# Side-chain changes in a minibinder against RuvA

The target is the Holliday junction branch migration complex subunit RuvA from Candidatus Azambacteria.

Target sequence: MISRLKGILETKAEKYVIMDIGGIGFKVFVSAATLENLPAAGQSATLHTHLNVREDALELYGFLTQEELNFFELLITVSGVGPRVALGVLSIAPVKTLAPAIARGEVEFLTKVSGIGTKIAQKIILELKDKIIKLGFEAGEAATLEDYEVIDALIGLGYTPSQARRAVRNLPKEIKGVEKRIKEALKTLGK

Starting binder sequence: GGLNVIIFKPNGERKEYDFNEELREFYEDLERYLRENPDLDPEDRRQLEEIRDELERFIERERRQ

Modelled complex:
């Protein structure tokens, strides 16, 4: 839902920006690193966004790149890792540093993030190690979490992770559902 | 409760939206805004229309649960 916003930065605050799109302002929570790399207020910016939906809240989270958004969405799948904690992870290092560290099982850097103790850090490693590899974060061509089930199925059918990710990346957006997407991807792969 | 989305109305007023009930209110306000502002920059209009359509899809999905 709402995956990208382009507009004028009206306000830059400590933990969020206000993006003005056609006279409507959207509050977007961002990491400290993202704030440092955004232009000054009054300038145009593009953010990749995640809509976080809670029973009592509707929140937008913003990232400079699709890869950061994909990684954020992966992090919040871990029990005990909410959006604010996941932003904290993305504030300590770039995805190109974080993803390999998690794939290698390196836990110590995660415990430096507020809200991440040893137990949660180990859970992040356990749950995300294989997904990070299969989704291609180490290769810099990461697929979205939504595509994980299709990619994993194609790997299970004997395709390489790179082949699976490429096939899924080329799927028409209107094709929905895991079974249909697998079937269509197999046509591309020649099986 | 929470202050999670701050939306400025066209007149500069600030309106905050709560999940579900206010998501529908925002959807209706956005649809009205698009209708009442035909001279919007085409790029801005396109993005706001995409947001409206995604909100509609999201609202429909939540009703089915």
């Amino acid at each position: 839902m709402i995956s990208r916003l382009k507009g004028i930065l009206e306000t830059k605050a400590e933990k969020y920006v206000i993006m003005d799109i056609g006279g409507i302002g959207f509050k977007v929570f961002v990491s400290a690193a993202t704030l440092e790399n955004l232009p000054a207020a009054g300038q145009s910016a593009t953010l990749h966004t995640h809509l976080n939906v809670r029973e009592d809240a509707l929140e937008l989270y913003g990232f400079l790149t699709q890869e950061e958004l994909n990684f954020f969405e992966l992090l919040i799948t871990v029990s005990g890792v909410g959006p604010r904690v996941a932003l904290g992870v993305l504030s300590i290092a770039p995805v190109k540093t974080l993803a390999p560290a998690i794939a290698r099982g390196e836990v110590e850097f995660l415990t430096k993030v507020s809200g991440i103790g040893t137990k949660i850090a180990q859970k992040i490693i356990l749950e995300l190690k294989d997904k990070i590899i299969k989704l291609g974060f180490e290769a810099g061509e990461a697929a979205t979490l939504e595509d994980y089930e299709v990619i994993d199925a194609l790997i299970g059918l004997g395709y390489t992770p790179s082949q699976a990710r490429r096939a899924v990346r080329n799927l028409p957006k209107e094709i929905k559902g895991v079974e249909k997407r697998i079937k269509e991807a197999l046509k591309t792969l020649g099986k | 409760g929470g202050l999670n989305v701050i939306i400025f109305k066209p007149n500069g007023e600030r309106k905050e939206y709560d999940f579900n009930e206010e998501l529908r209110e925002f959807y209706e306000d956005l649809e009205r805004y698009l209708r009442e502002n035909p001279d919007l920059d085409p790029e801005d209009r396109r993005q706001l229309e995409e947001i409206r359509d995604e909100l509609e899809r999201f609202i429909e999905r939540e009703r089915r649960q």

All structures here, and all verdicts on whether binding strengthens, weakens or holds, are computed rather than measured.

## Around target residues 21 to 26

The first variant combines Asp18Ile and Leu48Trp, and predicted affinity falls sharply from that of the starting design. In the binder's second helix, Leu48 rests against target Ile21, Ile24 and Phe26, while loop residue Asp18 has no lasting contact. The variant cannot be placed reliably on the target. An indole may be too bulky for the leucine's site, though the two changes are not separated. The start remains the incumbent, the design to beat.

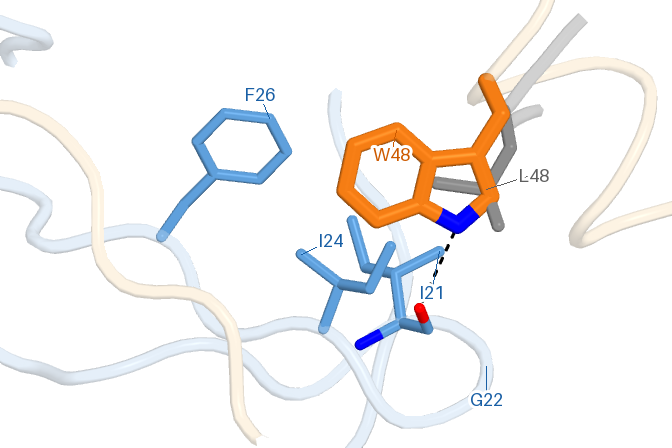
Leu48Trp beside target Ile21, Gly22, Ile24 and Phe26, with the old side chain in gray, the new one in orange and target residues in blue. Each close-up shows one of several predicted models, with close polar atoms joined by dashes; some don't hold up in repeat predictions, and the text doesn't count them.

Asp44Lys with Phe58Asp also gives a large predicted loss. Both sit in the second helix, where Asp44 lies against target Ile21 and Gly22 and hydrogen-bonds to the Gly22 backbone, and Phe58 covers target Val53. Again no dependable binding mode emerges. Reversing a charge at one site or putting a carboxylate against a hydrophobic residue at the other could be responsible.

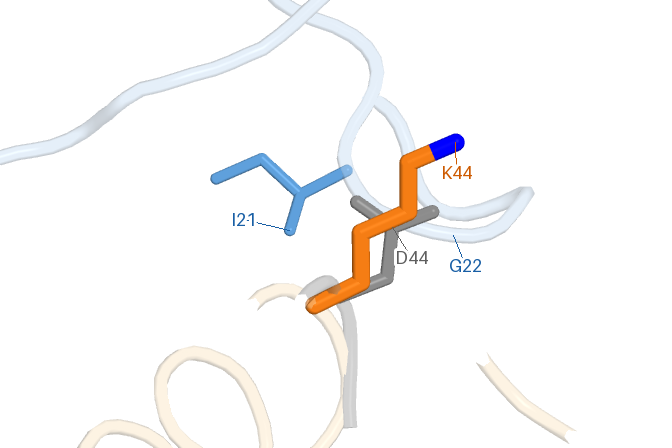
Asp44Lys next to target Ile21 and Gly22.

For Tyr33His plus Glu62Arg, the predicted effect is positive. In the first helix, His33 keeps the tyrosine's hydrogen bond to the target Gly22 backbone and its contact with Ile24. In the second, Arg62 grazes target Glu55, where the glutamate had no stable partner, and Leu48 now also meets target Gly22. A positive charge plausibly suits that acidic target loop, and the smaller ring may seat better, but neither can be credited alone. This variant becomes the incumbent.

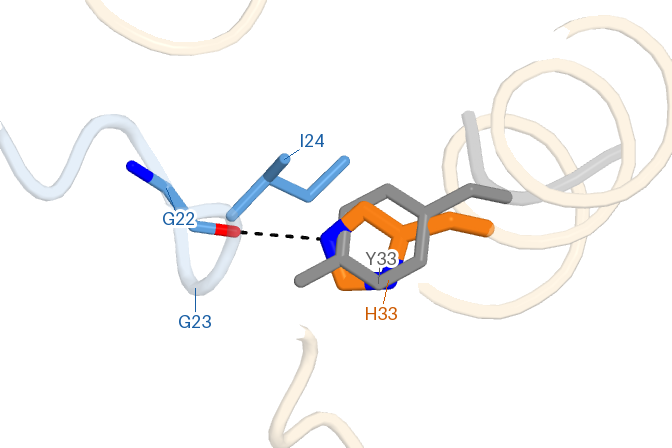
Tyr33His with target Gly22, Gly23 and Ile24.

A variant carrying Leu48Val and Glu54Lys is expected to be a weaker binder and is dropped. Val48 still reaches target Ile21 and Ile24, but no longer Gly22 or Phe26. Further along the helix, Lys54 stays against target Met1 and Ile2 without the glutamate's hydrogen bond to the Met1 backbone. The underfilled hydrophobic site and the missing bond may both contribute.

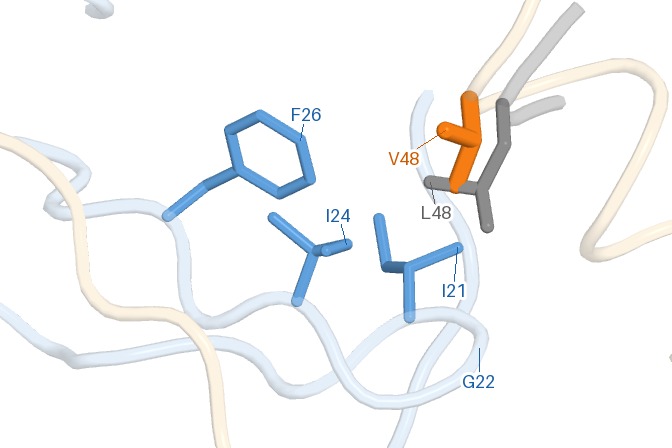
Leu48Val among target Ile21, Gly22, Ile24 and Phe26.

Ile7Tyr and Leu23Phe together leave predicted affinity about level. On the binder's first strand, Tyr7 settles onto target Ile24, which the isoleucine only brushes. In the first helix, Phe23 gives up the leucine's contact with target Leu58. These effects may cancel, or both may be minor, and the incumbent stays.

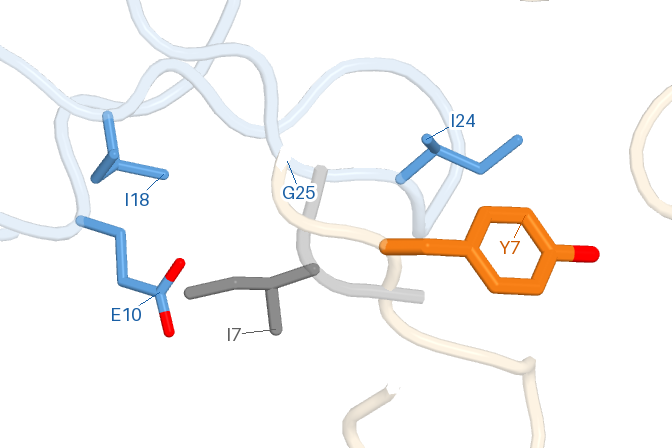
Ile7Tyr shown with target Glu10, Ile18, Ile24 and Gly25.

Pairing Val5Gln with Gln47Val has a strongly negative predicted effect. Gln47, in the second helix, hydrogen-bonds to the backbone of target Lys6 and lies against Lys6 and Ile21. Valine has no side-chain amide and retains only Ile21. Gln5, on the first strand, forms a main-chain hydrogen bond with target Gly25, where Val5 only skims Gly25 and Phe26. However, the binder shifts, and its own Phe8 and Phe26 both leave target Ile24. Gln47 may help hold the binder in register, although the polar residue at position 5 could also cause the shift.

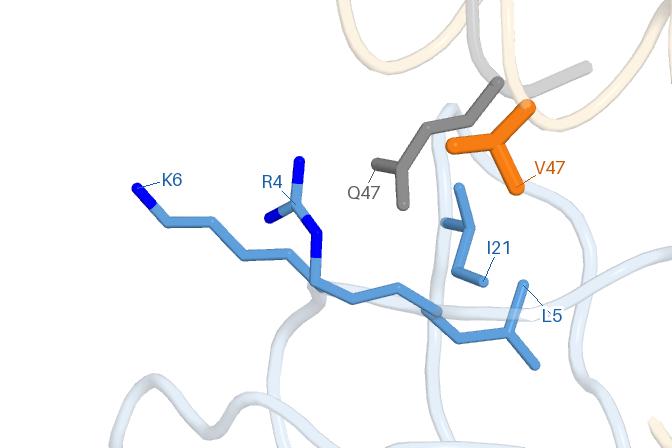
Gln47Val near target Arg4, Leu5, Lys6 and Ile21.

## Along the binder's second helix

Phe19Asp with Ile51Tyr produces a predicted gain. Loop residue 19 lets go of target Leu58, while Tyr51 reaches it and keeps the isoleucine's contacts with target Ile2 and Phe26. Binder Gly2 gains a main-chain hydrogen bond with target Leu58, Asn4 meets target Lys27, and Glu50 meets target Ile2, though Glu54 leaves target Met1. The longer aromatic side chain may span this hydrophobic surface well enough to make Phe19 dispensable. Both changes pass into the new incumbent.

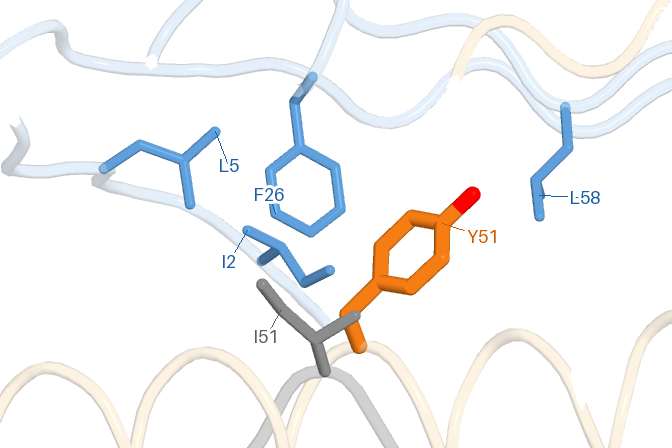
Ile51Tyr with target Ile2, Leu5, Phe26 and Leu58.

With Tyr51Ser alone, predicted affinity falls. Serine touches target Phe26 but not Ile2 or Leu58. Binder Glu50 and Glu54 also come off target Ile2, and the Gly2 hydrogen bond disappears, although Glu54 regains target Met1. This single change suggests that position 51 needs enough bulk to fill the site and support its neighbours, and Tyr51 stays.

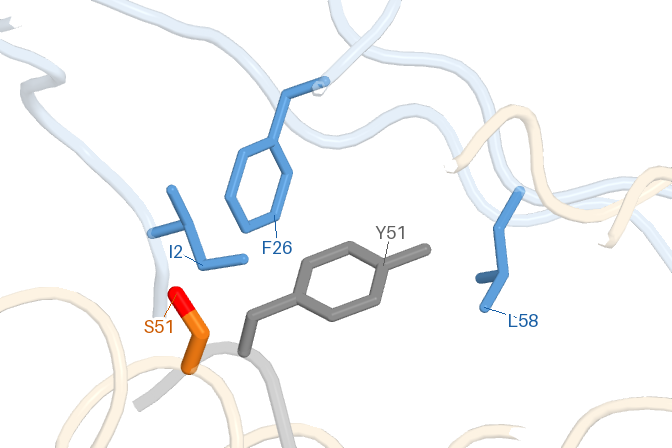
Tyr51Ser beside target Ile2, Phe26 and Leu58.

The predicted effect of Glu43Asp with Leu48Val is negative. The shorter Asp43 loses a glancing contact with target Arg4, and Val48 again fails to reach target Gly22 and Phe26. Binder Phe26 also parts from target Ile24, and Glu50 from target Ile2. Both valine variants point to leucine as the better fit, though each includes another change.

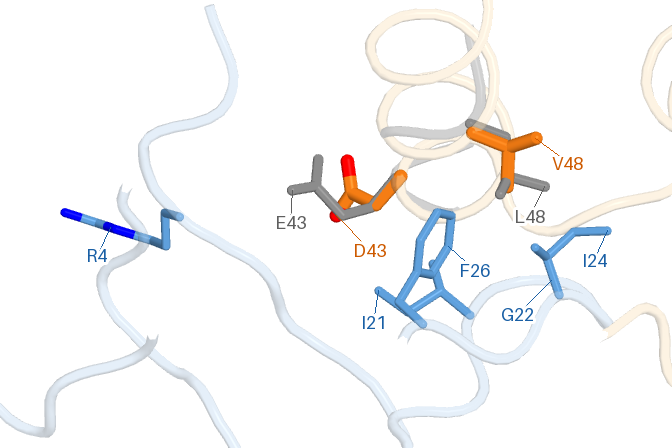
Leu48Val and Glu43Asp with target Arg4, Ile21, Gly22, Ile24 and Phe26.

Arg61Val is roughly neutral for predicted binding. The arginine makes only marginal contact with target Val53, and the valine has no persistent partner. Elsewhere, Glu54 picks up target Met1 while Phe58 loses target Ala57. Position 61 appears peripheral, and the change is not kept.

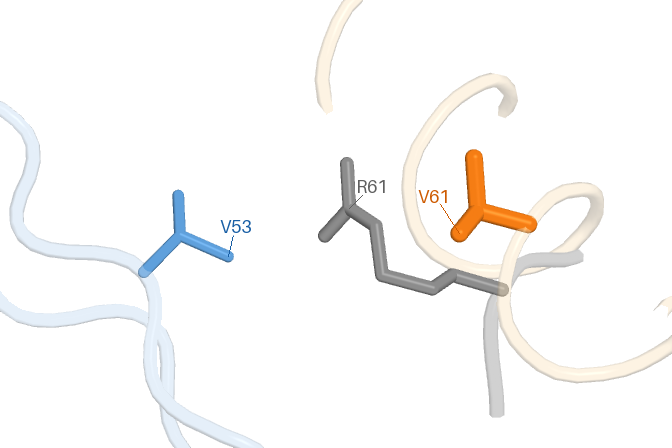
Arg61Val near target Val53.

## The target's Glu10 strand and amino terminus

Combining Phe8Tyr and Glu50Asn brings a predicted loss. Phe8 lies across target Glu10, Asp20, Gly23, Ile24 and Gly25. Tyr8 preserves the main-chain bond to Gly23 and adds a hydrogen bond to Glu10, but its packing shrinks to Glu10 alone, and binder Arg14 loses its salt bridge to that residue. Asn50 trades contact with target Ile2 for a hydrogen bond to the Met1 backbone. The new bonds apparently do not repay what they displace.

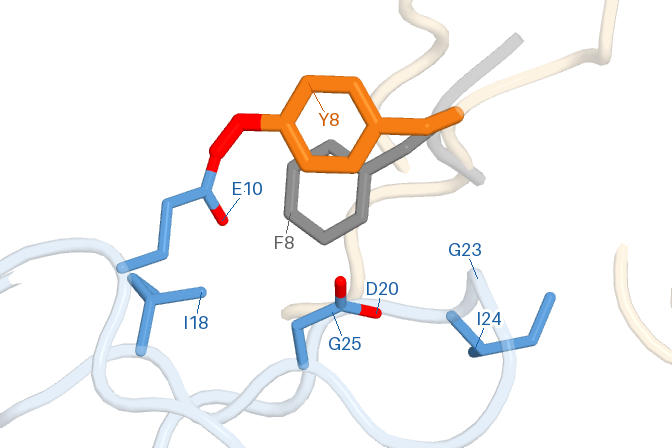
Phe8Tyr with target Glu10, Ile18, Asp20, Gly23, Ile24 and Gly25.

Glu50Tyr by itself is expected to make a weaker binder. Where the glutamate simply leans on target Ile2, the tyrosine contacts Met1 and Ile2 and hydrogen-bonds to both backbones, so the local contacts do not explain the result. The cost may lie further along the helix, where Glu54 loses target Ile2 and Phe58 loses target Ala57.

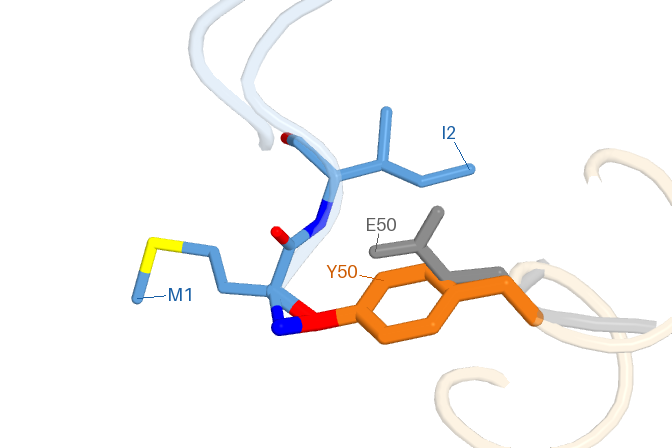
Glu50Tyr beside target Met1 and Ile2.

When Phe8Tyr is paired with Asn4Met, predicted affinity again falls. Loop residue Met4 keeps the main-chain bond to target Lys27, but its side chain moves from Lys27 to Leu58, and binder Gly2 loses its bond to Leu58. Tyr8 hydrogen-bonds to target Glu10 and packs only against Glu10 and Gly25, and the Arg14 salt bridge is once more absent. The repetition suggests that the hydroxyl competes with Arg14, though Phe8Tyr is never tested alone. The incumbent is unchanged.

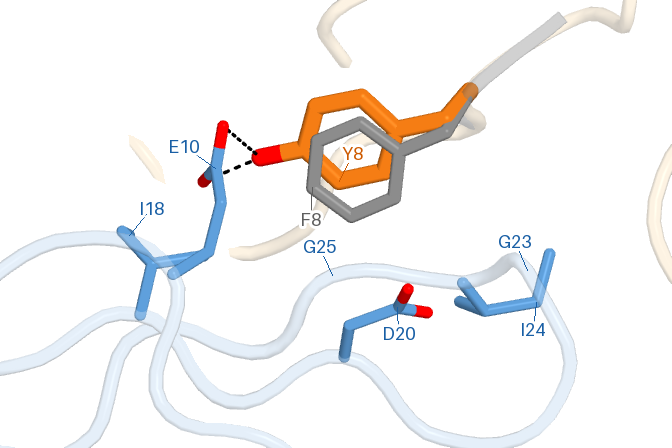
Phe8Tyr shown against target Glu10, Ile18, Asp20 and Gly23 to Gly25.

## The two helices and the target's acidic loop

His33Tyr and Tyr51Ile restore two starting residues, and the predicted effect is negative. Tyr33 holds the bond to target Gly22 and the contact with Ile24, but lacks the histidine's contact with Gly23. Ile51 keeps target Ile2 and Phe26 and exchanges Leu58 for Leu5. Binder Leu30, Glu54 and Phe58 lose target Ile24, Leu51 and Ala57 respectively, while binder Phe26 gains target Phe26 and Glu54 gains Met1. His33 and Tyr51 seem to seat the helices better as a pair, with their separate shares unknown, and both remain.

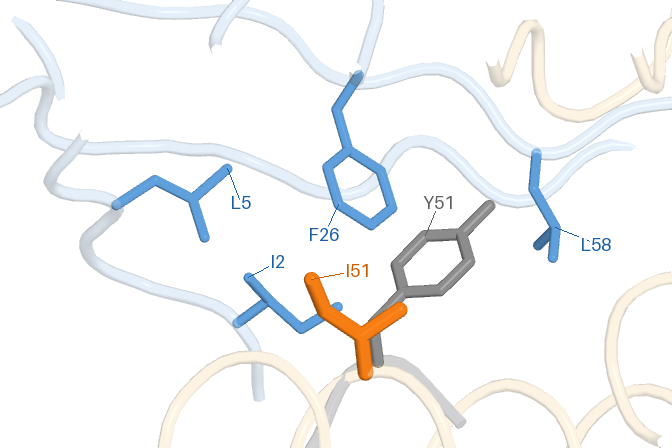
Tyr51Ile among target Ile2, Leu5, Phe26 and Leu58.

Asn20Ala yields a predicted gain and is carried forward. In this binder loop, the asparagine rests on target Asp56 and hydrogen-bonds to its backbone. Alanine keeps the contact without the bond, and Phe58 now also reaches target Glu55. Perhaps the small side chain lets the target loop settle against the second helix, while the lost bond does little more than offset the cost of taking an amide out of water.

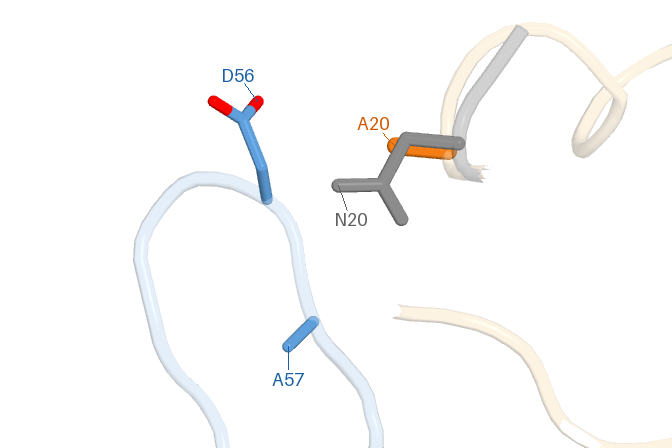
Asn20Ala next to target Asp56 and Ala57.

## The interface as a whole

The best design carries Phe19Asp, Asn20Ala, Tyr33His, Ile51Tyr and Glu62Arg. It is expected to be a much stronger binder than the start, and its interface is modelled with confidence.

Final binder sequence: GGLNVIIFKPNGERKEYDDAEELREFYEDLERHLRENPDLDPEDRRQLEEYRDELERFIERRRRQ

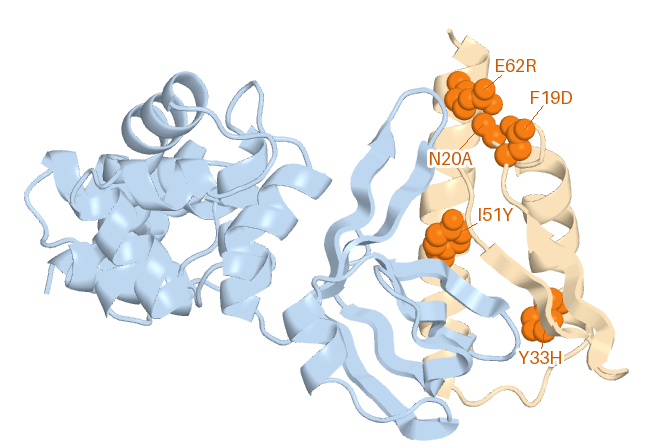
The final complex, with the target in pale blue, the binder in pale orange and side chains that differ from the start as orange spheres.

The predictions favor a binder that covers target Ile21, Ile24 and Phe26 with well-fitted hydrophobic side chains. Leucine suits position 48, supported at target Ile24 by binder Ile7, Phe26 and Leu30. Position 51 favors a large residue such as tyrosine against target Ile2 and Phe26. Position 8 favors phenylalanine, which leaves target Glu10 available to Arg14.

Around this core, binder residues 2, 4, 6 and 8 pair with the target main chain, and the polar side chains of His33, Gln47 and Glu54 bond to its backbone. At target residues 53 to 58, the preferred arrangement is an aromatic Phe58, a small Ala20 and a positive Arg62, which forms a salt bridge with target Asp56 in the final model.

Single changes argue against serine at 51 and tyrosine at 50. Paired changes argue, less directly, against valine or tryptophan at 48, tyrosine at 8, and the replacements tried for Asp44, Gln47, Glu54 and Phe58. The predictions do not favor adding hydrogen bonds at the expense of existing packing.